Side-chain changes in a minibinder against a Mycena Y3-like protein

The surface that the binder covered was largely helical, with exposed tyrosines lying among small hydrophobic, polar and acidic side chains. It belonged to the glycan binding protein Y3-like domain-containing protein from the fungus Mycena, and the sequence used may represent a single domain of that protein.

Target sequence: MFQNLISLLTVAVLATMANAEGCYNGGNTNASPCYYQFSEDFCSDVVYGTRSECHVLDSKTRCDFSVTGPSGNPAYSDCVYAMAQLNYFCSETGGLKTVNGYQYKLDPNDGGSC

The binder was a minibinder of 90 residues, containing both helix and strands.

Starting sequence: SAKKVELTKEEVKEILEEMKKMPVFYKGKEIEFDADKLIEFLSKIDDLEAYFAREEDGSAFLYLFFHENGEPRLIVFRFNPDGTVTQIAA

Structure prediction before any mutation:
């Protein structure tokens, strides 16, 4: 059943390279585990302007998140939107995405310690 | 590397129909997922951008990006390797 669902989507397999929105150029580390496990927690915090967080994914990988921008409150909905966009379009590296004046980072990195 | 594809509204509908057969979880709890209501809601969205991405571990993601009253909105489902679905609080 699950395999049948994936098969329904094999009509056109495109090797999509999401280069336009500031994907990082090096370090092929899958962003999806970082996105899935930590992005909502990062976006849930109340911040003024700039905030950064680091999370240990496992012994080999850490996840670096940030928001950078003017004084004010980045919107939760903008943050989760940005993280999902980064995960889909920059899945092999992470990257940077600006939404409503704030720049968001999703950055899977080698090295499992913060 | 993940396989990625952009989806039409009809392809999204097909996936949501298949989800009727699958347990869906939100924040660790099984929920009653109403696929027909979501299909109807999305049929009225003019700016839907839908994507599907498969992962090497056998999982997959369905991304639904849209705007509601001018606000960026999203719904994301993870298709877990064990055959269940998680709605991600994004």
């Amino acid at each position: 059943m699950f395999q049948n669902l994936i098969s329904l989507l094999t009509v056109a397999v495109l090797a999509t390279m999401a280069n336009a929105e500031g994907c990082y150029n090096g370090g092929n580390t899958n962003a999806s585990p970082c996105y899935y496990q930590f992005s909502e927690d990062f976006c849930s915090d109340v911040v003024y302007g700039t905030r950064s967080e680091c999370h240990v994914l496992d012994s080999k990988t850490r996840c670096d998140f940030s928001v950078t921008g003017p004084s004010g409150n980045p919107a939760y909905s903008d943050c989760v939107y940005a993280m999902a966009q980064l995960n889909y379009f920059c899945s092999e590296t992470g990257g940077l995405k600006t939404v409503n004046g704030y720049q968001y980072k999703l950055d899977p990195n080698d090295g499992g310690s913060c | 590397s993940a396989k990625k594809v952009e989806l039409t509204k009809e392809e999204v509908k097909e996936i949501l129909e298949e989800m009727k057969k699958m347990p869906v979880f939100y924040k660790g709890k099984e929920i009653e997922f109403d696929a027909d209501k979501l299909i109807e809601f999305l049929s009225k969205i003019d700016d839907l951008e839908a994507y599907f991405a498969r992962e090497e571990d056998g999982s997959a993601f369905l991304y639904l990006f849209f705007h509601e009253n001018g606000e960026p909105r999203l719904i994301v489902f993870r298709f877990n390797p064990d055959g269940t679905v998680t709605q991600i609080a994004a």

Each design was made from the best one so far, called the current lead, and compared with it. All structures were computed rather than measured, and every effect on binding was judged from the score that a structure prediction model gave the interface.

The first design carried Y51K, in the binder's second strand, and was predicted to bind far worse than the start. Y51 had rested against the target's Y88 and F89, and with lysine there the binder could not be placed reliably. A flexible, charged side chain was probably a poor substitute for a ring in this aromatic cluster. The starting design remained the current lead.

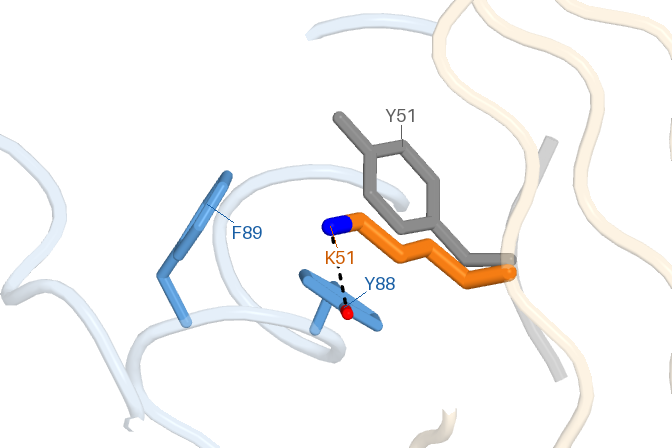
Binder change Y51K beside target Y88 and F89, with the old side chain in gray, the new one in orange and the target's residues in blue. Each close-up shows one of several predicted models, with close polar atoms joined by dashes; the text counts only contacts that most of the models share.

A89H, in the loop at the binder's C-terminal end, made a design far superior by the score. Alanine had touched only the target's E40. Histidine kept that contact, reached target V80 and formed hydrogen bonds to target Y35 and E40, while binder L74 gained a contact with target A84. The imidazole ring offers both a flat face and hydrogen-bonding nitrogens, which plausibly suited this partly polar, partly hydrophobic site. This design became the current lead.

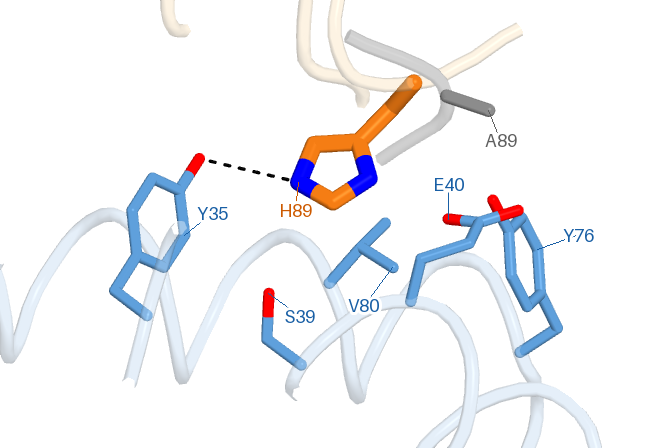
Binder change A89H among target Y35, S39, E40, Y76 and V80.

With F52M, in the second strand, the binder was predicted to bind far worse. In the current lead F52 only grazed target Y88, whereas methionine lay against target L9. Binder F61 traded target Y35 for Y36, binder Y63 left target A84 and gained a hydrogen bond to Y36, and binder E55 lost its hydrogen bond to target N30. Such scattered effects suggested that phenylalanine helped seat the strands on the target, and F52 was retained.

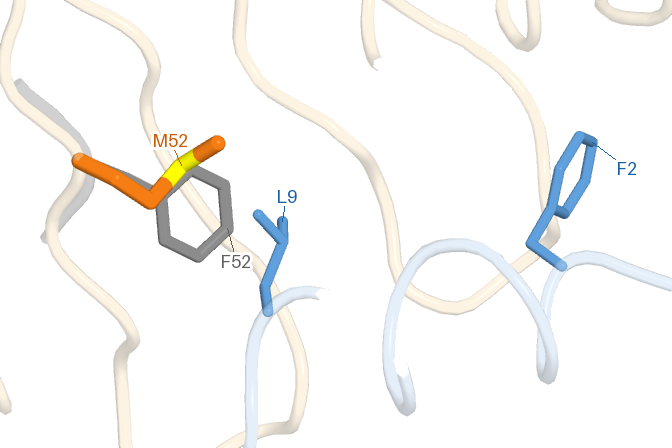
Binder change F52M, shown with target F2 and L9.

The next design, E18D in the binder's first helix, was about level with the current lead by the score. Neither glutamate nor aspartate made a lasting contact with the target. Shortening the side chain by one carbon while keeping its charge apparently mattered little there, and the change was not carried forward.

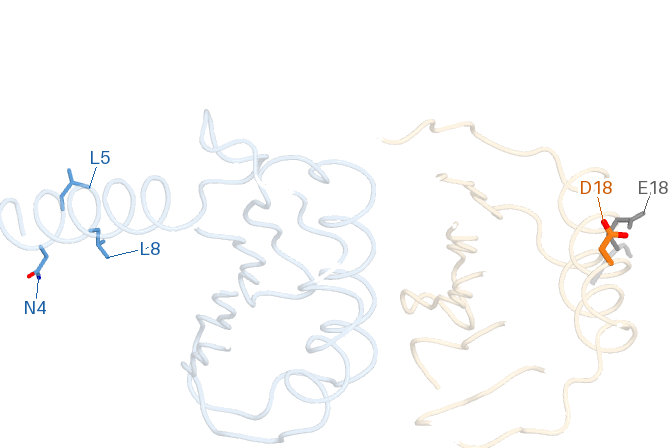
Binder change E18D, shown with target N4, L5 and L8.

Three changes came together in E11Q/A53M/A90Q, which was predicted to bind better. Binder position 11, in the first helix, had no stable contact before or after. In the second strand, M53 kept alanine's contact with target Y88 and extended to target S91. At the C terminus, where alanine had only brushed target Y76, Q90 made a backbone hydrogen bond to it.

A binder loop also engaged, with Y26 touching and hydrogen bonding to target E40 and K27 forming a salt bridge with target D41, although binder L74 lost its contact with target A84. Methionine's longer reach and the new polar contacts may both have helped, but no single change could be credited. All three were carried forward in the new lead.

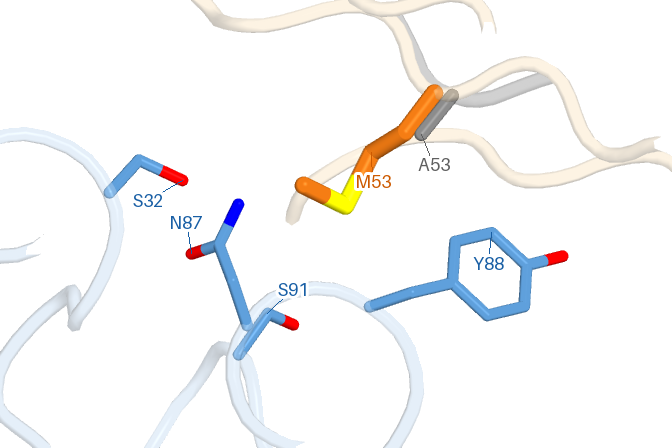
Binder change A53M near target S32, N87, Y88 and S91.

Y26A, in that same loop, gave a design inferior by the score. Alanine could reproduce neither the tyrosine's hydrogen bond to target E40 nor its packing there. The salt bridge between binder K27 and target D41 disappeared too, as did the contacts of binder T86 with target Y36 and binder I88 with target Y35. The tyrosine seemed to steady its surroundings against the acidic patch, and it stayed.

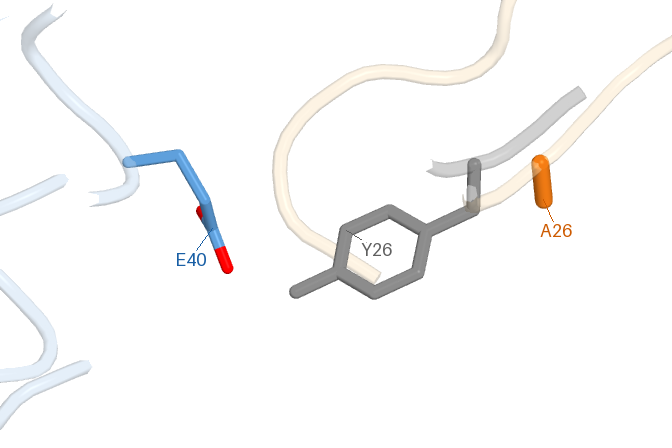
Binder change Y26A next to target E40.

Back in the C-terminal loop, H89E was predicted to bind far worse. In the current lead, histidine sat among target Y35, S39, E40 and V80, hydrogen bonding to Y35 and E40. Glutamate left no dependable model of the complex. Repulsion from target E40 was one likely reason, and the loss of the ring was another.

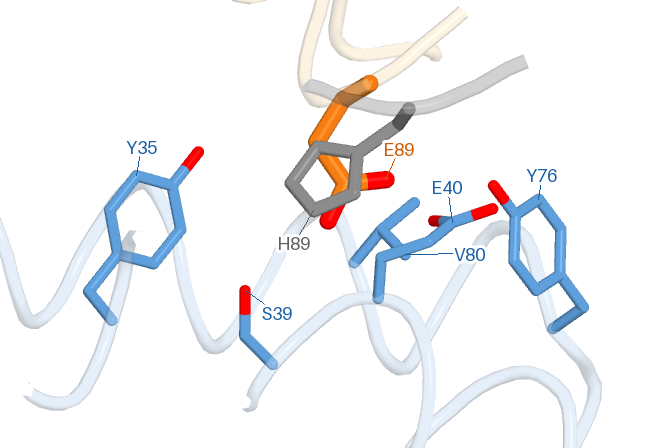
Binder change H89E, overlaid on the earlier design's pose, with target Y35, S39, E40, Y76 and V80.

The design with F65Q, in the third strand, was far inferior by the score. Phenylalanine had covered target Y81, A84 and Q85, neighbours on one face of a helix. With glutamine, the binder's position became uncertain. An amide prefers water or hydrogen-bond partners, so it presumably could not replace a broad nonpolar ring on that surface.

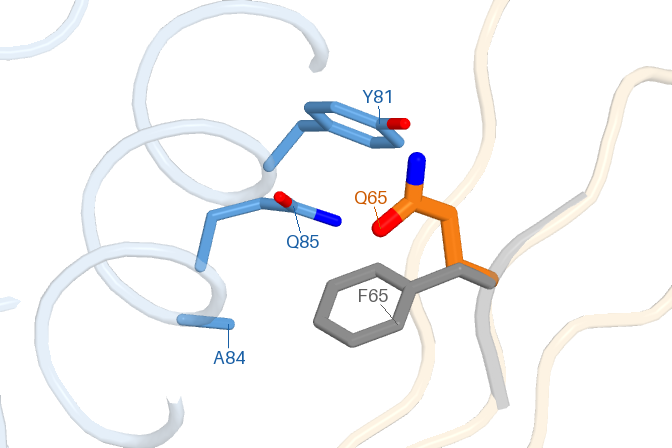
Binder change F65Q, overlaid on the earlier design's pose, with target Y81, A84 and Q85.

H89N put a neutral amide in the C-terminal loop, and the binder was predicted to bind far worse. Asparagine still touched target V80 but lost the hydrogen bonds to target Y35 and E40, along with the rest of histidine's packing. Since asparagine carries no charge, repulsion could not explain every loss at this position. Alanine, glutamate and asparagine together pointed to a need for histidine's particular size, shape and hydrogen bonding.

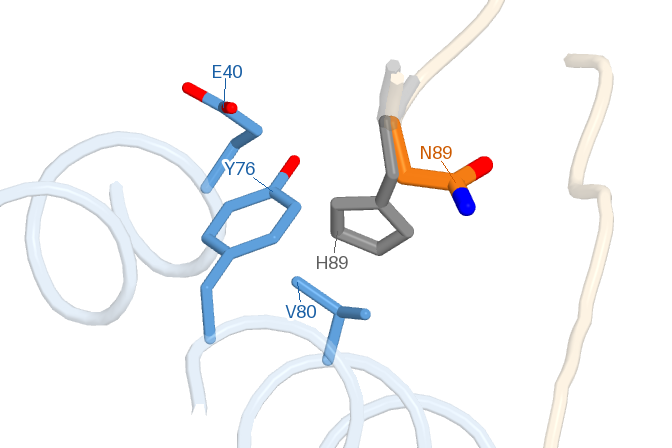
Binder change H89N, with the old binder overlaid on the new pose, beside target E40, Y76 and V80.

E71K/L74S/H89E combined two changes in the fourth strand with one in the C-terminal loop, and by the score it was far inferior. Binder E71 had been close to the like-charged target D78, L74 had leaned on target V80 and Y81, and H89 had bonded to target Y35 and E40. No trustworthy arrangement emerged for the variant. Lysine might in principle have eased the repulsion near D78, but H89E alone had already caused a large loss, so the effects of the other two changes could not be read.

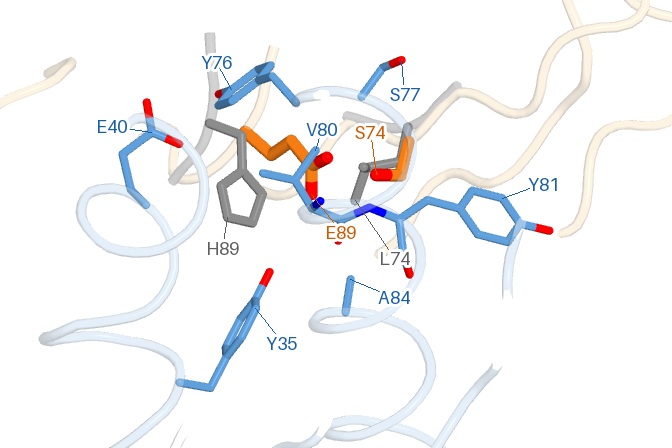
Binder changes H89E and L74S, overlaid on the earlier design's pose, with target residues including Y35, E40, V80 and Y81.

Next came F66L, in the third strand, which was predicted to bind far worse. Both side chains only skimmed target Y81, so direct contacts did not explain the result. Elsewhere, binder L74 regained target A84, but binder Y26 lost its packing against target E40, K27 its salt bridge with target D41, and R73 a hydrogen bond to target S77. The phenylalanine may have supported the binder's own fold and thereby positioned other residues.

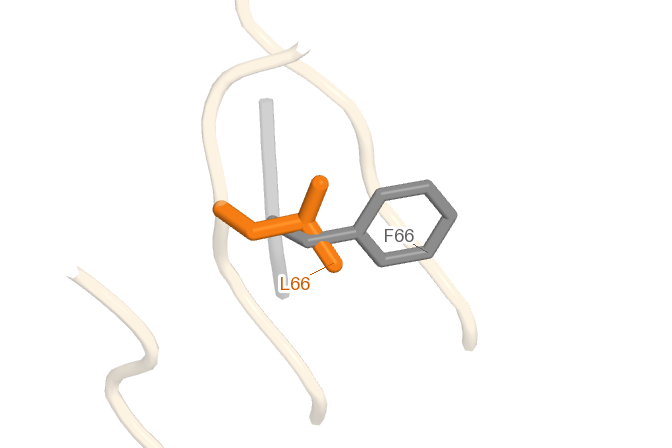
Binder change F66L, with no target residue near enough to be drawn.

The combination K4L/Y51F/R78W, spread over the first, second and fourth strands, was far inferior by the score. Binder K4 had lain along target Y88 and hydrogen bonded to its backbone and to target S91. Binder Y51 had contacted target Y88 and F89, and R78 had rested on target Y36. The variant could not be placed with confidence. Each change removed a charge or a hydroxyl, which may have mattered, but this design could not separate their effects.

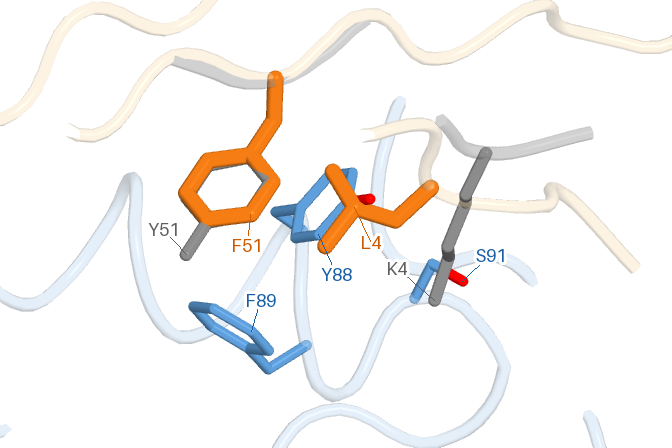
Binder changes K4L and Y51F, overlaid on the earlier design's pose, with target Y88, F89 and S91.

When Y63V was made in the third strand, the design was predicted to bind far worse. Tyrosine had spanned target A84 and Y88 while hydrogen bonding to target N87, and valine yielded no convincing complex. Valine generally suits strands, but it is short and has no hydroxyl, so it probably could do neither of the tyrosine's jobs.

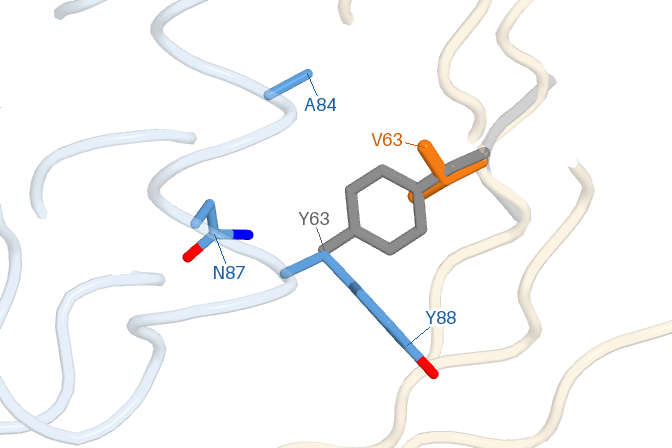
Binder change Y63V, overlaid on the earlier design's pose, with target A84, N87 and Y88.

K4L was then tried alone and came out far inferior by the score, with no well-defined placement of the binder. Leucine can imitate the hydrocarbon stem of lysine but lacks its amino group, so the hydrogen bonds to target S91 and the backbone of Y88 were the likely loss. This change was enough to account for the result of K4L/Y51F/R78W, though that did not show the other two to be harmless.

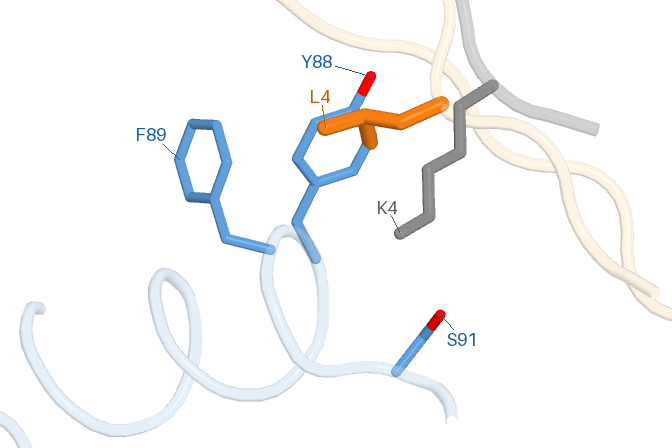
Binder change K4L, overlaid on the earlier design's pose, with target Y88, F89 and S91.

With L74A, in the fourth strand, the binder was predicted to bind better. Leucine had touched target V80 and Y81. Alanine kept only Y81, while the neighbouring binder R73 gained packing against target S77. A smaller side chain may have let the strand settle more comfortably against the helix, although the contacts alone did not establish this. Serine, also small, had been tried only alongside H89E, which could have masked any benefit. The L74A design became the current lead.

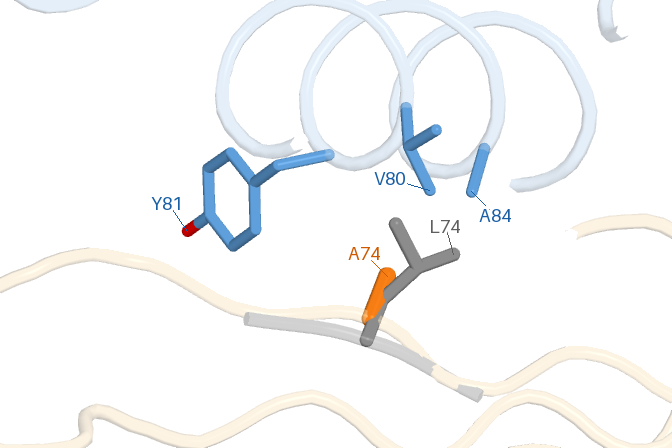
Binder change L74A, with the old binder overlaid on the new pose, beside target V80, Y81 and A84.

At the adjacent position, R73T was predicted to bind about as well as the current lead. Arginine had both touched and hydrogen bonded to target S77, whereas threonine made only glancing contact with target S77, V80 and Y81. Binder A74 also lost its contact with Y81. These interactions apparently contributed little, a reminder that a modelled hydrogen bond need not be an important one. The change was not kept.

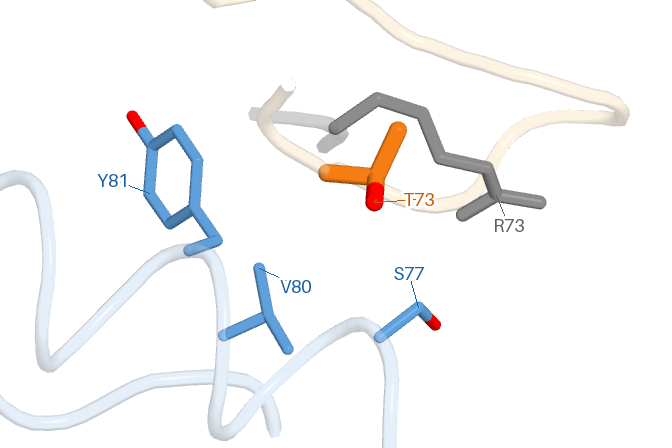
Binder change R73T near target S77, V80 and Y81.

A2Y/K4Y/Y51I altered the N-terminal loop and the first two strands, giving a design far inferior by the score. Binder A2 had scarcely reached target S91, while K4 and Y51 had between them engaged target Y88, F89 and S91. The variant had no reliable bound structure. The loss agreed with the earlier sensitivity of binder positions 4 and 51, but could not be assigned to any one change.

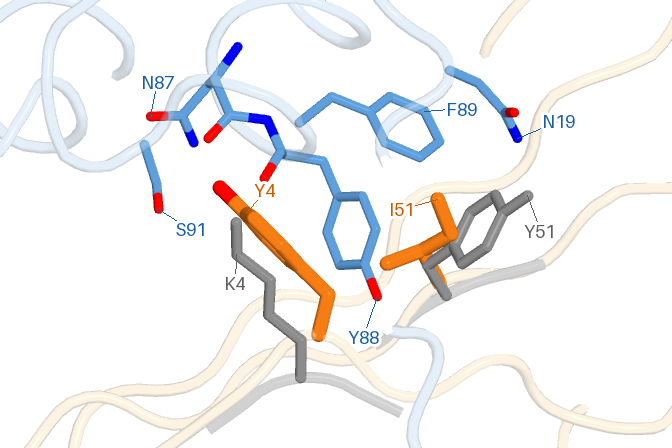
Binder changes K4Y and Y51I, overlaid on the earlier design's pose, with target N19, N87, Y88, F89 and S91.

The best design overall was therefore E11Q/A53M/L74A/A89H/A90Q. It was predicted to bind far better than the start, and its interface was modelled with confidence.

Final sequence: SAKKVELTKEQVKEILEEMKKMPVFYKGKEIEFDADKLIEFLSKIDDLEAYFMREEDGSAFLYLFFHENGEPRAIVFRFNPDGTVTQIHQ

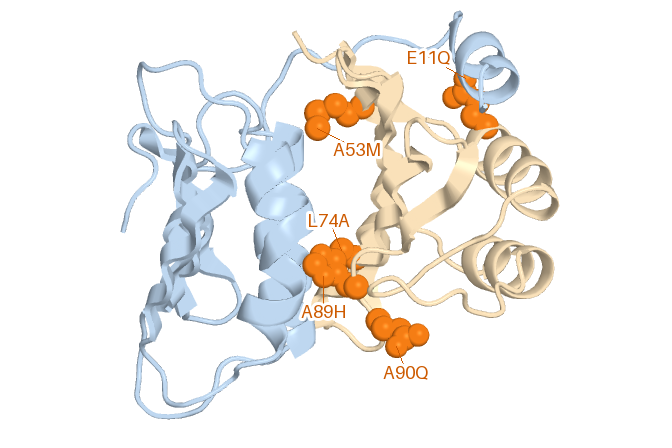
The whole final complex, with the target in pale blue, the binder in pale orange and the side chains that differ from the start as orange spheres.

Taken together, the predictions favored aromatic binder side chains along the target helix running through Y81, A84, Y88 and F89: tyrosine at 51, tyrosine at 63 with its hydrogen bond to target N87, and phenylalanine at 65. At the end of that helix they favored lysine at binder position 4, able both to pack and to donate hydrogen bonds. Around the target's acidic E40 they preferred hydrogen-bonding rings, namely histidine at binder position 89 and tyrosine at 26, with binder K27 paired to target D41. Alanine was preferred to leucine at binder position 74, while Q11, M53 and Q90 were supported only as a group.

The predictions argued against replacing the contacting rings with small or flexible polar side chains, putting an acid or a short amide at binder position 89, or removing the amino group at position 4. They also favored keeping the binder's F52 and F66, where even hydrophobic replacements were costly although both rings hardly met the target.